User: The target is L-rhamnose mutarotase from Cytophagales.

Target sequence: MQKFTLMLDLKNDPQLIEEYENIHKEIPAYIAKTIKDSGISKMEIFRFENRMVMLIEANDEFSFDEKSKMDSNDPKVVEWETKMAGFQQIIPGTKAGEKWVLAKQIFDL

Starting minibinder: QSKEEIIETIEELAQLLQDAFNDGDTEAYARVYYALKAWYEKAENSGDEELEELAKEYFANMFIMSQ

In silico complex, binder last:
Amino acid sequence: MQKFTLMLDLKNDPQLIEEYENIHKEIPAYIAKTIKDSGISKMEIFRFENRMVMLIEANDEFSFDEKSKMDSNDPKVVEWETKMAGFQQIIPGTKAGEKWVLAKQIFDL
Amino acid sequence: QSKEEIIETIEELAQLLQDAFNDGDTEAYARVYYALKAWYEKAENSGDEELEELAKEYFANMFIMSQ
Repeated sequence: MQKFTLMLDLKNDPQLIEEYENIHKEIPAYIAKTIKDSGISKMEIFRFENRMVMLIEANDEFSFDEKSKMDSNDPKVVEWETKMAGFQQIIPGTKAGEKWVLAKQIFDL
Repeated sequence: QSKEEIIETIEELAQLLQDAFNDGDTEAYARVYYALKAWYEKAENSGDEELEELAKEYFANMFIMSQ
């Protein structure tokens, strides 16, 4: 089992934040299926102010590069992501070409 | 196209993608996204071992949780 923590901001606009949260009450079934088929068994998103944290549990075969390749070849996924990009904001320090950034674990009890 | 030209183009497109993202220009975002993907594929299929390794990193860093 693999576990990942990722971070991204939302644009600091109350109406956009509310809309983003409403969209995530039930995402399109097709999008959810692509996530599960990639080997992700659990995905949770948390928000504080405009900062988000995503927690992922995935099987040992899951890889980010393979999911990215599959998603980039799927027009429905790209359309969904393009829509999501309208709500989101890059965290300062994010490398160009990245969006959700992997957080470094600095402590494990 | 040379390895240096491929890397330079990728870097320029990655910056344009980030600019479109920050501007909320979803039409430009989608256009640059597909251009960037095509160049990642060019690096992946280049026959150059270094570019092929970079392509794995590029796709991983292009990582898009569709959320």

Reply: All structures and outcomes here are predictions rather than measurements, so real binding may differ.

User: What does F63L do to the binder?

Reply: It is predicted to impair binding. In the starting template, F63 on helix 3 rests against target L6 and F64. With leucine, the binder has no reliable placement, so the contacts cannot show what the smaller side chain lacks.

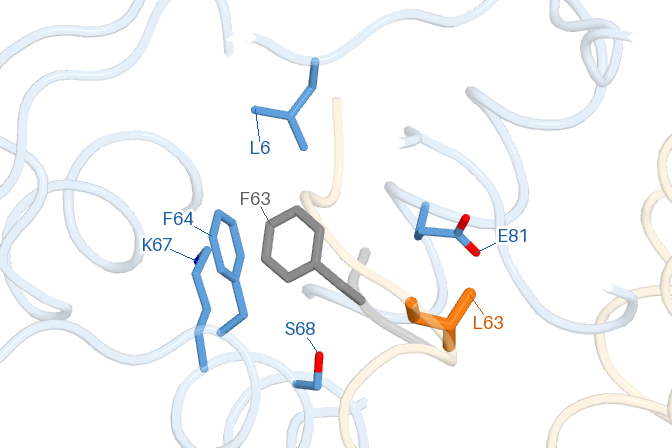
F63L near target L6 and F64, with the old side chain gray, the new one orange and target residues blue. Throughout, dashed lines are the polar contacts of just the one model drawn; the text follows the consensus of the predictions, so the two can differ.

User: What about Y34F+F59L+N61L?

Reply: Predicted binding is much weaker. In the template, Y34 touches target V78, F59 lies against target D65 and K69, and N61 meets target E98. The mutant complex is too uncertain to interpret, and no single mutation can be blamed.

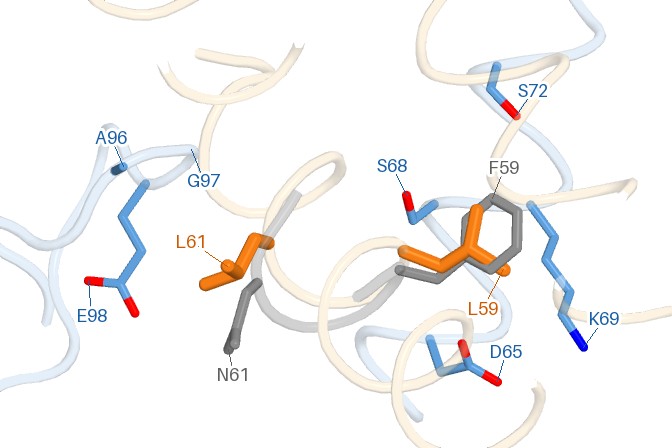
F59L and N61L with target D65, K69 and E98.

User: And A60S?

Reply: Predicted binding is essentially unchanged, so the template stays. A60 on helix 3 sits against target D65, while serine only grazes target F64 and D65, with no hydrogen bond to them. Elsewhere, binder T26 picks up a contact with target T82.

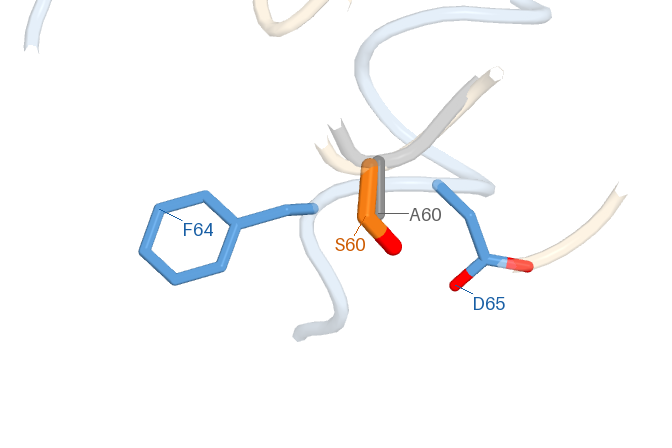
A60S beside target F64 and D65.

User: How does Q15R+F21Y+G24N fare?

Reply: It is computed to be strongly unfavorable. Binder Q15 and G24 only skim the target, whereas F21 on helix 1 nestles among target A85, Q88, Q89, I90 and K99. That makes F21Y a suspect, but the mutant has no dependable structure to check.

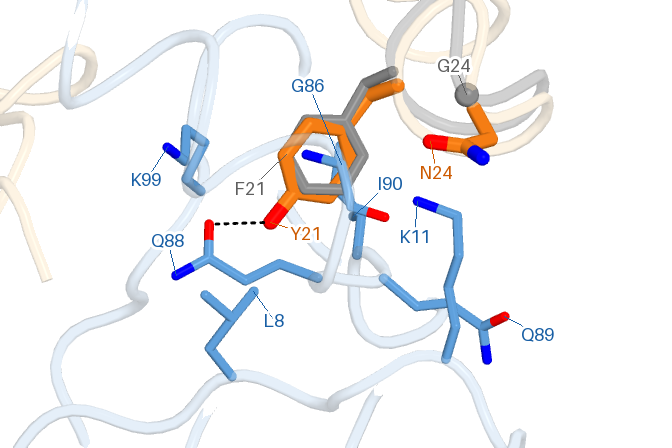
F21Y and G24N with target K11, Q88, I90 and K99.

User: What happens with A30K?

Reply: It is predicted to improve binding and joins the template. Alanine on helix 2 hardly reaches target T82, but the longer lysine lies against target E79 and forms a salt bridge with it. This pairing of opposite charges probably explains the gain. Binder T26 also meets target T82.

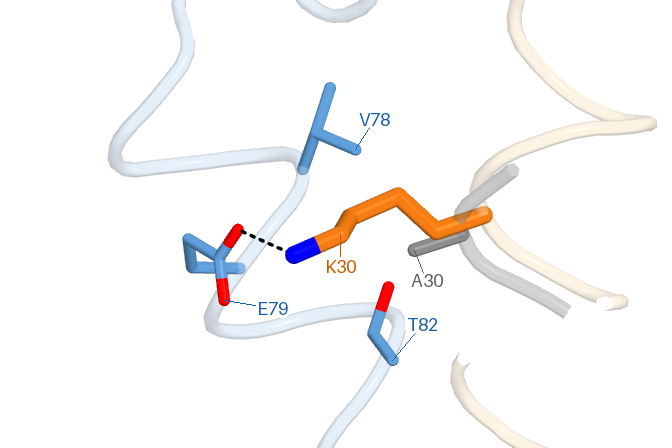
A30K with target V78, E79 and T82.

User: What does F21Y do alone on that template?

Reply: Predicted binding is weaker. Tyrosine keeps the neighbors of phenylalanine and adds a hydrogen bond to target Q88, while binder Y29 gains one to target K99. These contacts don't explain the loss, though stripping water from the hydroxyl may cost more than its bond repays.

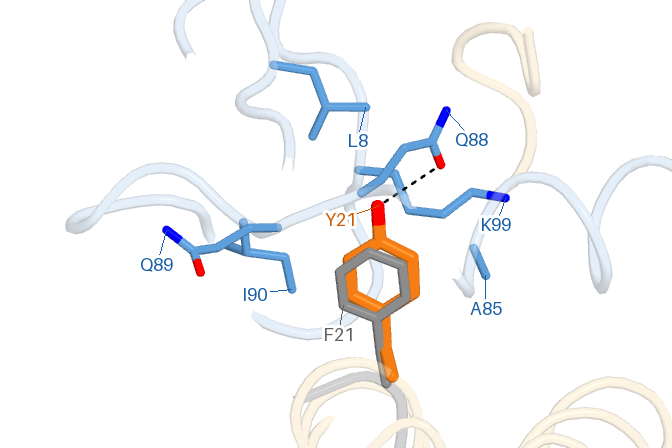
F21Y among target A85, Q88, Q89, I90 and K99.

User: And A14L+F21H+S66T?

Reply: Together they are predicted to impair binding greatly. Binder position 14 still touches target A96. H21 gains a backbone hydrogen bond to target K11 but loses the packing on target Q89 and K99. In the binder's tail, T66 keeps the backbone bond to target W80 and adds contact with target V77. The lost packing may matter, but its effect isn't isolated.

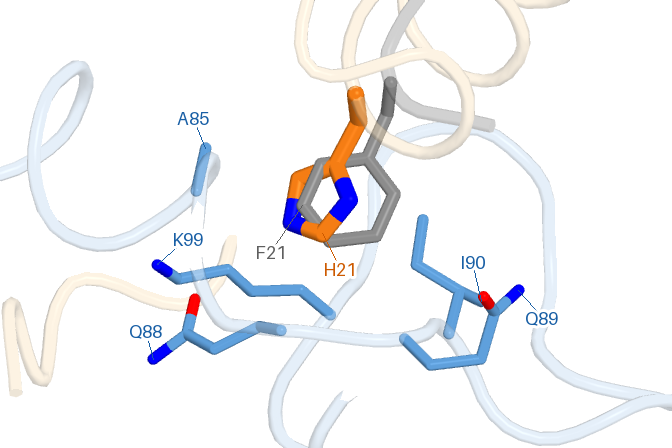
F21H with target Q88, Q89, I90 and K99.

User: What does the charge reversal E44R do?

Reply: It is computed to be highly unfavorable. E44 on helix 2 forms a salt bridge with target K69. Arginine pairs with target D65 instead, but brings a positive charge close to K69, and binder F59 loses its contact with D65. The lost pairing and the repulsion likely outweigh the new bridge.

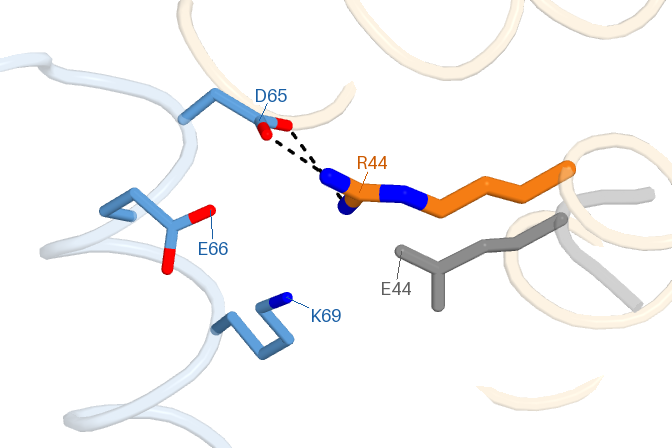
E44R near target D65, E66 and K69.

User: How about A60W+F63M+Q67F?

Reply: Predicted binding is far weaker. Binder W60 adds contact with target F64, while position 63 shifts from target F64 and W100 to S68 and S72. At the binder's tip, F67 keeps the packing on target M43, I45 and M54 and reaches I35, but gives up glutamine's hydrogen bond to target H24. Added bulk may reseat the tail, though the causes cannot be separated.

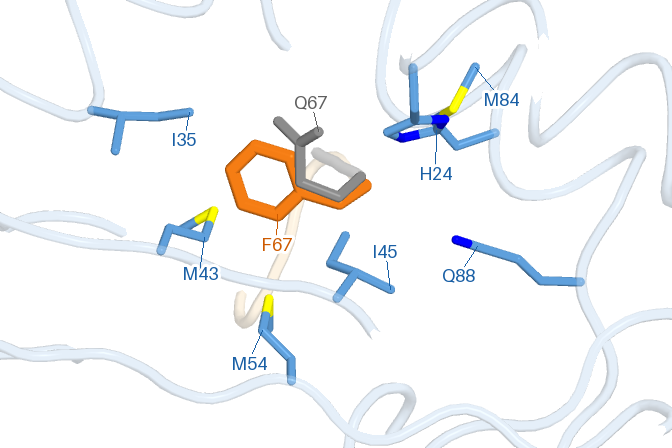
Q67F with target H24, I35, M43, I45 and M54.

User: What comes of F59E+F63W+S66W?

Reply: This round is predicted to impair binding severely, leaving no trustworthy arrangement of the complex. Binder F59 lies against target D65, so glutamate there might be repelled. The tryptophans might also crowd the sites by target F64 and W80 that binder F63 and S66 occupy.

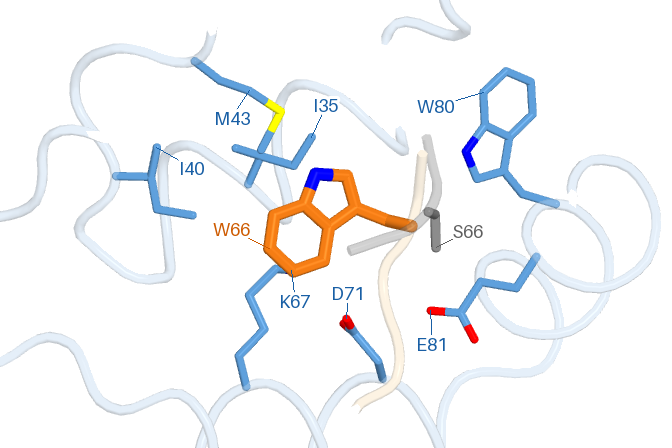
S66W with target D71, W80 and E81.

User: And Y34A?

Reply: It is computed to be unfavorable. The ring of Y34 on helix 2 covers target V78, whereas alanine makes no lasting contact. Losing that nonpolar packing probably accounts for the result, even though binder K30 gains contact with target T82.

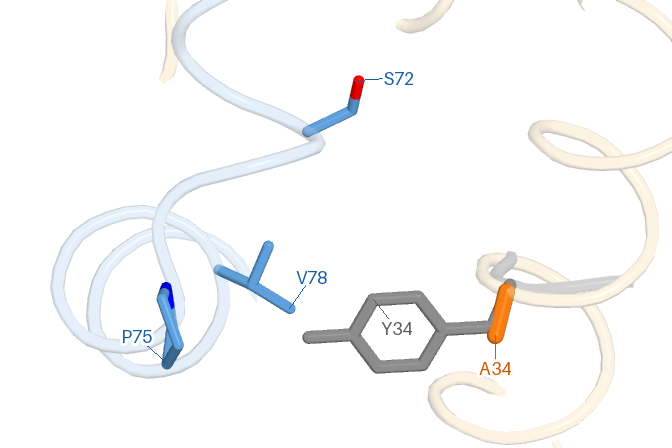
Y34A near target S72, P75 and V78.

User: What about Q67V?

Reply: Predicted binding stays about level, and the template keeps glutamine. Valine loses the hydrogen bond to target H24 but retains the packing on target M43, I45 and M54. It adds contact with target W100 and a backbone bond to target Y20, which may compensate in this largely nonpolar pocket.

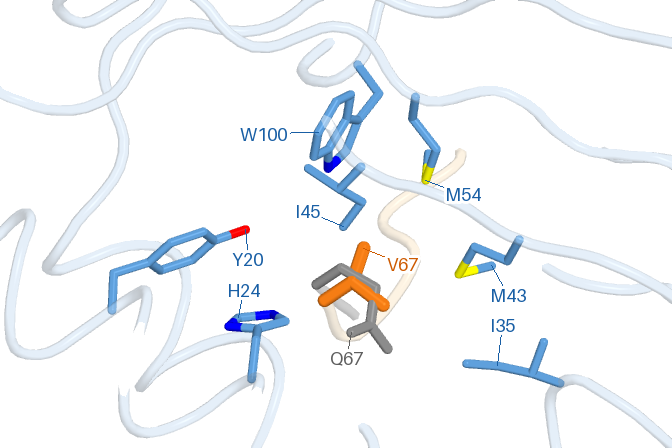
Q67V with target Y20, H24, M43, M54 and W100.

User: How does A14L+F21W+S66H turn out?

Reply: It is computed to be very unfavorable. Binder L14 still meets target A96. W21 keeps the contacts of phenylalanine, adding target L8 and a hydrogen bond to the backbone of target A85. Binder H66 newly touches target D71, V77 and E81. These richer contacts don't explain the loss, although all three side chains grow and crowding is possible.

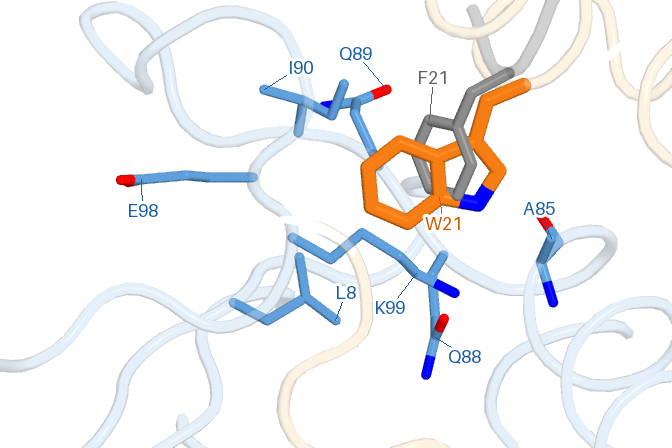
F21W among target L8, A85, Q88, I90 and K99.

User: And E57K+F59Y+I64E?

Reply: Predicted binding becomes much weaker. E57 on helix 3 forms a salt bridge with target K95, and lysine there has no stable partner. Binder Y59 largely preserves the contacts of phenylalanine, while position 64 only brushes the target before and after. The broken bridge and the new charge in the tail are both plausible causes.

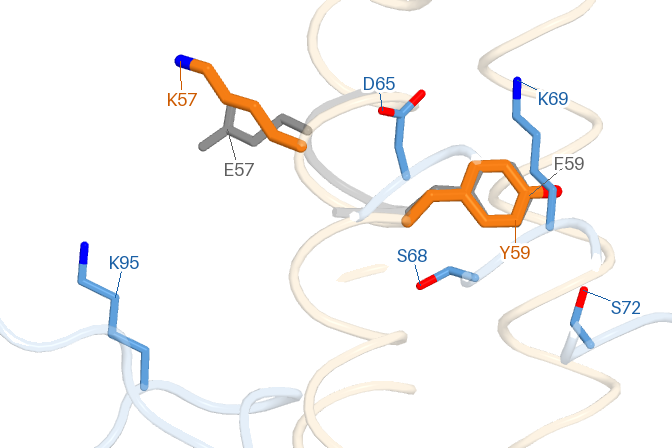
F59Y and E57K with target D65, S68, K69 and K95.

User: What does G24H+Y29K+E44D do?

Reply: It is predicted to impair binding sharply, and the binder's position becomes uncertain. In the template, G24 is peripheral, Y29 hydrogen bonds to target E81 and leans on target T82 and A85, and E44 pairs with target K69. Lysine lacks the ring and aspartate has less reach, so both helix 2 anchors may suffer.

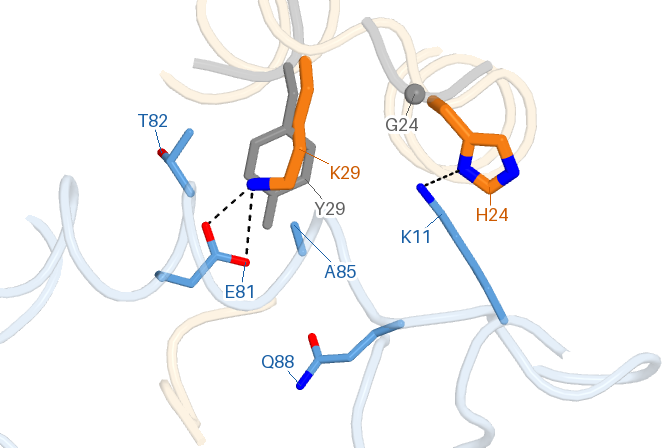
Y29K and G24H with target K11, E81, T82 and A85.

User: What about F21V+A60S+S66A?

Reply: Predicted binding is much stronger, and all three enter the template. V21 keeps contact with target Q88, I90 and K99, releases A85 and Q89, and gains a backbone hydrogen bond to target K11. Nearby, binder Q18 gains packing on target I90 and A96 and a bond to the backbone of target K95. Binder S60 makes only glancing contact, and A66 keeps the backbone bond to target W80, which needs no hydroxyl.

Since A60S alone is neutral on the starting template, the smaller side chains at 21 and 66 may be letting the binder settle better, but neither is tried alone.

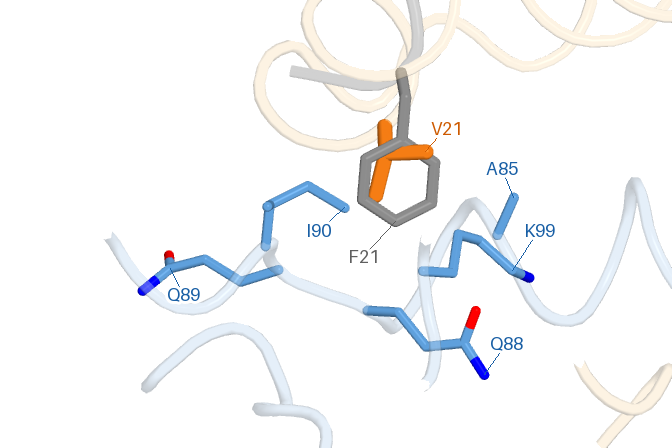
F21V with target A85, Q88, Q89, I90 and K99.

User: How does Y29N+E44D+K56R compare with that template?

Reply: It is computed to be strongly unfavorable. Binder N29 touches only target T82, losing tyrosine's hydrogen bond to target E81 and its packing on E81 and A85. Binder D44 no longer forms the salt bridge with target K69, and position 56 remains marginal. Binder F59 also loses its backbone bond to target S68. Both shortened side chains seem to fall short of their partners, though their shares of the loss are unknown.

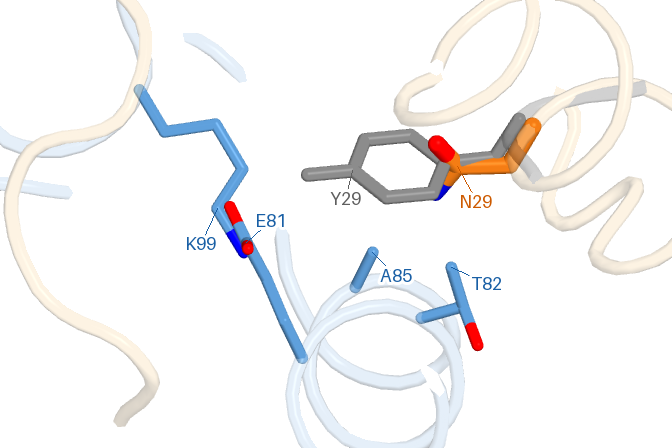
Y29N beside target E81, T82 and A85.

User: And F59Y+F63A+Q67V?

Reply: There is little change in predicted binding, so the template stands. Binder Y59 keeps the contacts of phenylalanine. A63 loses the packing on target F64 and S68 but holds the backbone bond to S68, and V67 again trades the bond to target H24 for contact with target W100. A ring at binder position 63 thus looks dispensable in this setting, despite the earlier F63L result.

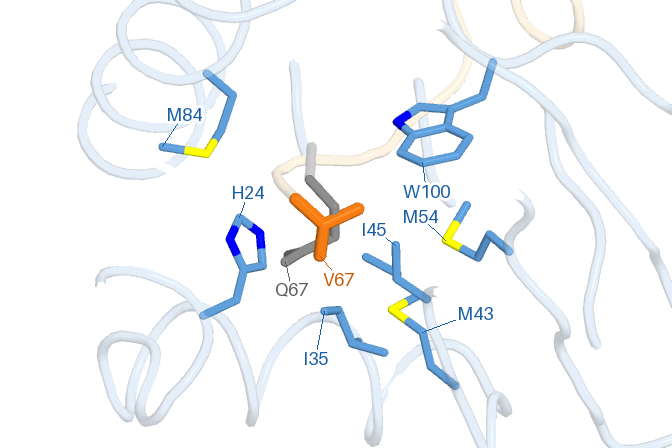
Q67V with target H24, M43, I45, M54 and W100.

User: What happens with N22W+S60R+A66N?

Reply: The combination is predicted to impair binding. Binder W22 adds contact with target Q89 but loses asparagine's hydrogen bond to the backbone of target I90, and neighboring V21 lets go of target Q88 and K99. Binder R60 still hardly engages, while N66 adds a hydrogen bond to target D71. Disturbance at the end of helix 1 may outweigh that gain, but no mutation is isolated.

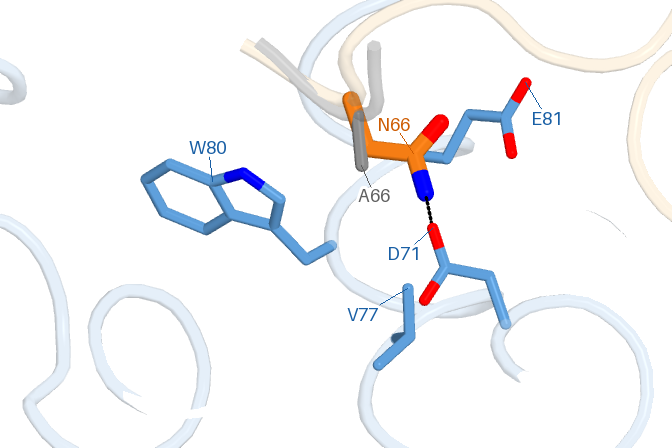
A66N with target D71, V77, W80 and E81.

User: Which design comes out best overall?

Reply: It carries F21V+A30K+A60S+S66A. Its predicted binding is much stronger than that of the starting binder, and its interface is modelled with confidence.

Final sequence: QSKEEIIETIEELAQLLQDAVNDGDTEAYKRVYYALKAWYEKAENSGDEELEELAKEYFSNMFIMAQ

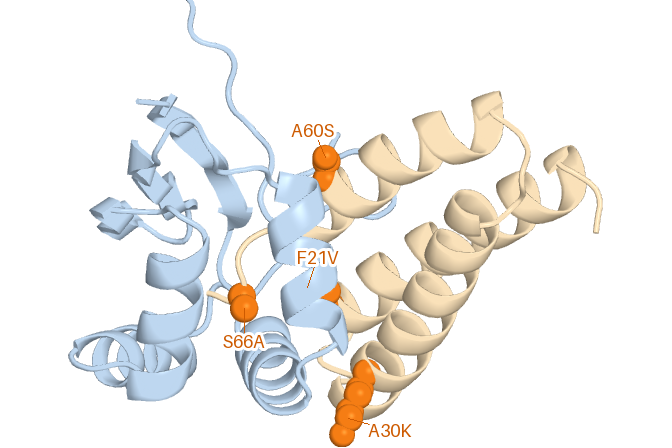
The final complex, with the target pale blue, the binder pale orange and the side chains changed by F21V+A30K+A60S+S66A as orange spheres.

User: What does this target want from a binder?

Reply: On helix 2, the predictions favor long, complementary charges: lysine at 30 for target E79 and glutamate at 44 for target K69. They also favor tyrosine at 34 over target V78 and, judging only from combined mutations, tyrosine at 29 against target E81, T82 and A85. Binder Y33 and K37 contact the region around target S72 but are never varied.

On helix 1, Q18, V21 and N22 gather around target I90. Compact valine at 21 belongs to the best combination, whereas tyrosine is disfavored alone, and histidine and tryptophan appear only in unfavorable rounds.

On helix 3 and the tail, the favored pattern is an aromatic ring at 59 against target D65 and K69, small alanine at 66 with its backbone bonded to target W80, and binder M65 and Q67 against target M43 and M54. Valine also serves at 67, and position 60 accepts alanine or serine.

The predictions argue against a positive charge at binder position 44 and against removing the ring at 34. Less directly, they disfavor shortening 29 or 44 and enlarging 66. Extra contacts alone are a poor guide, since several mutants gain them while predicted binding weakens.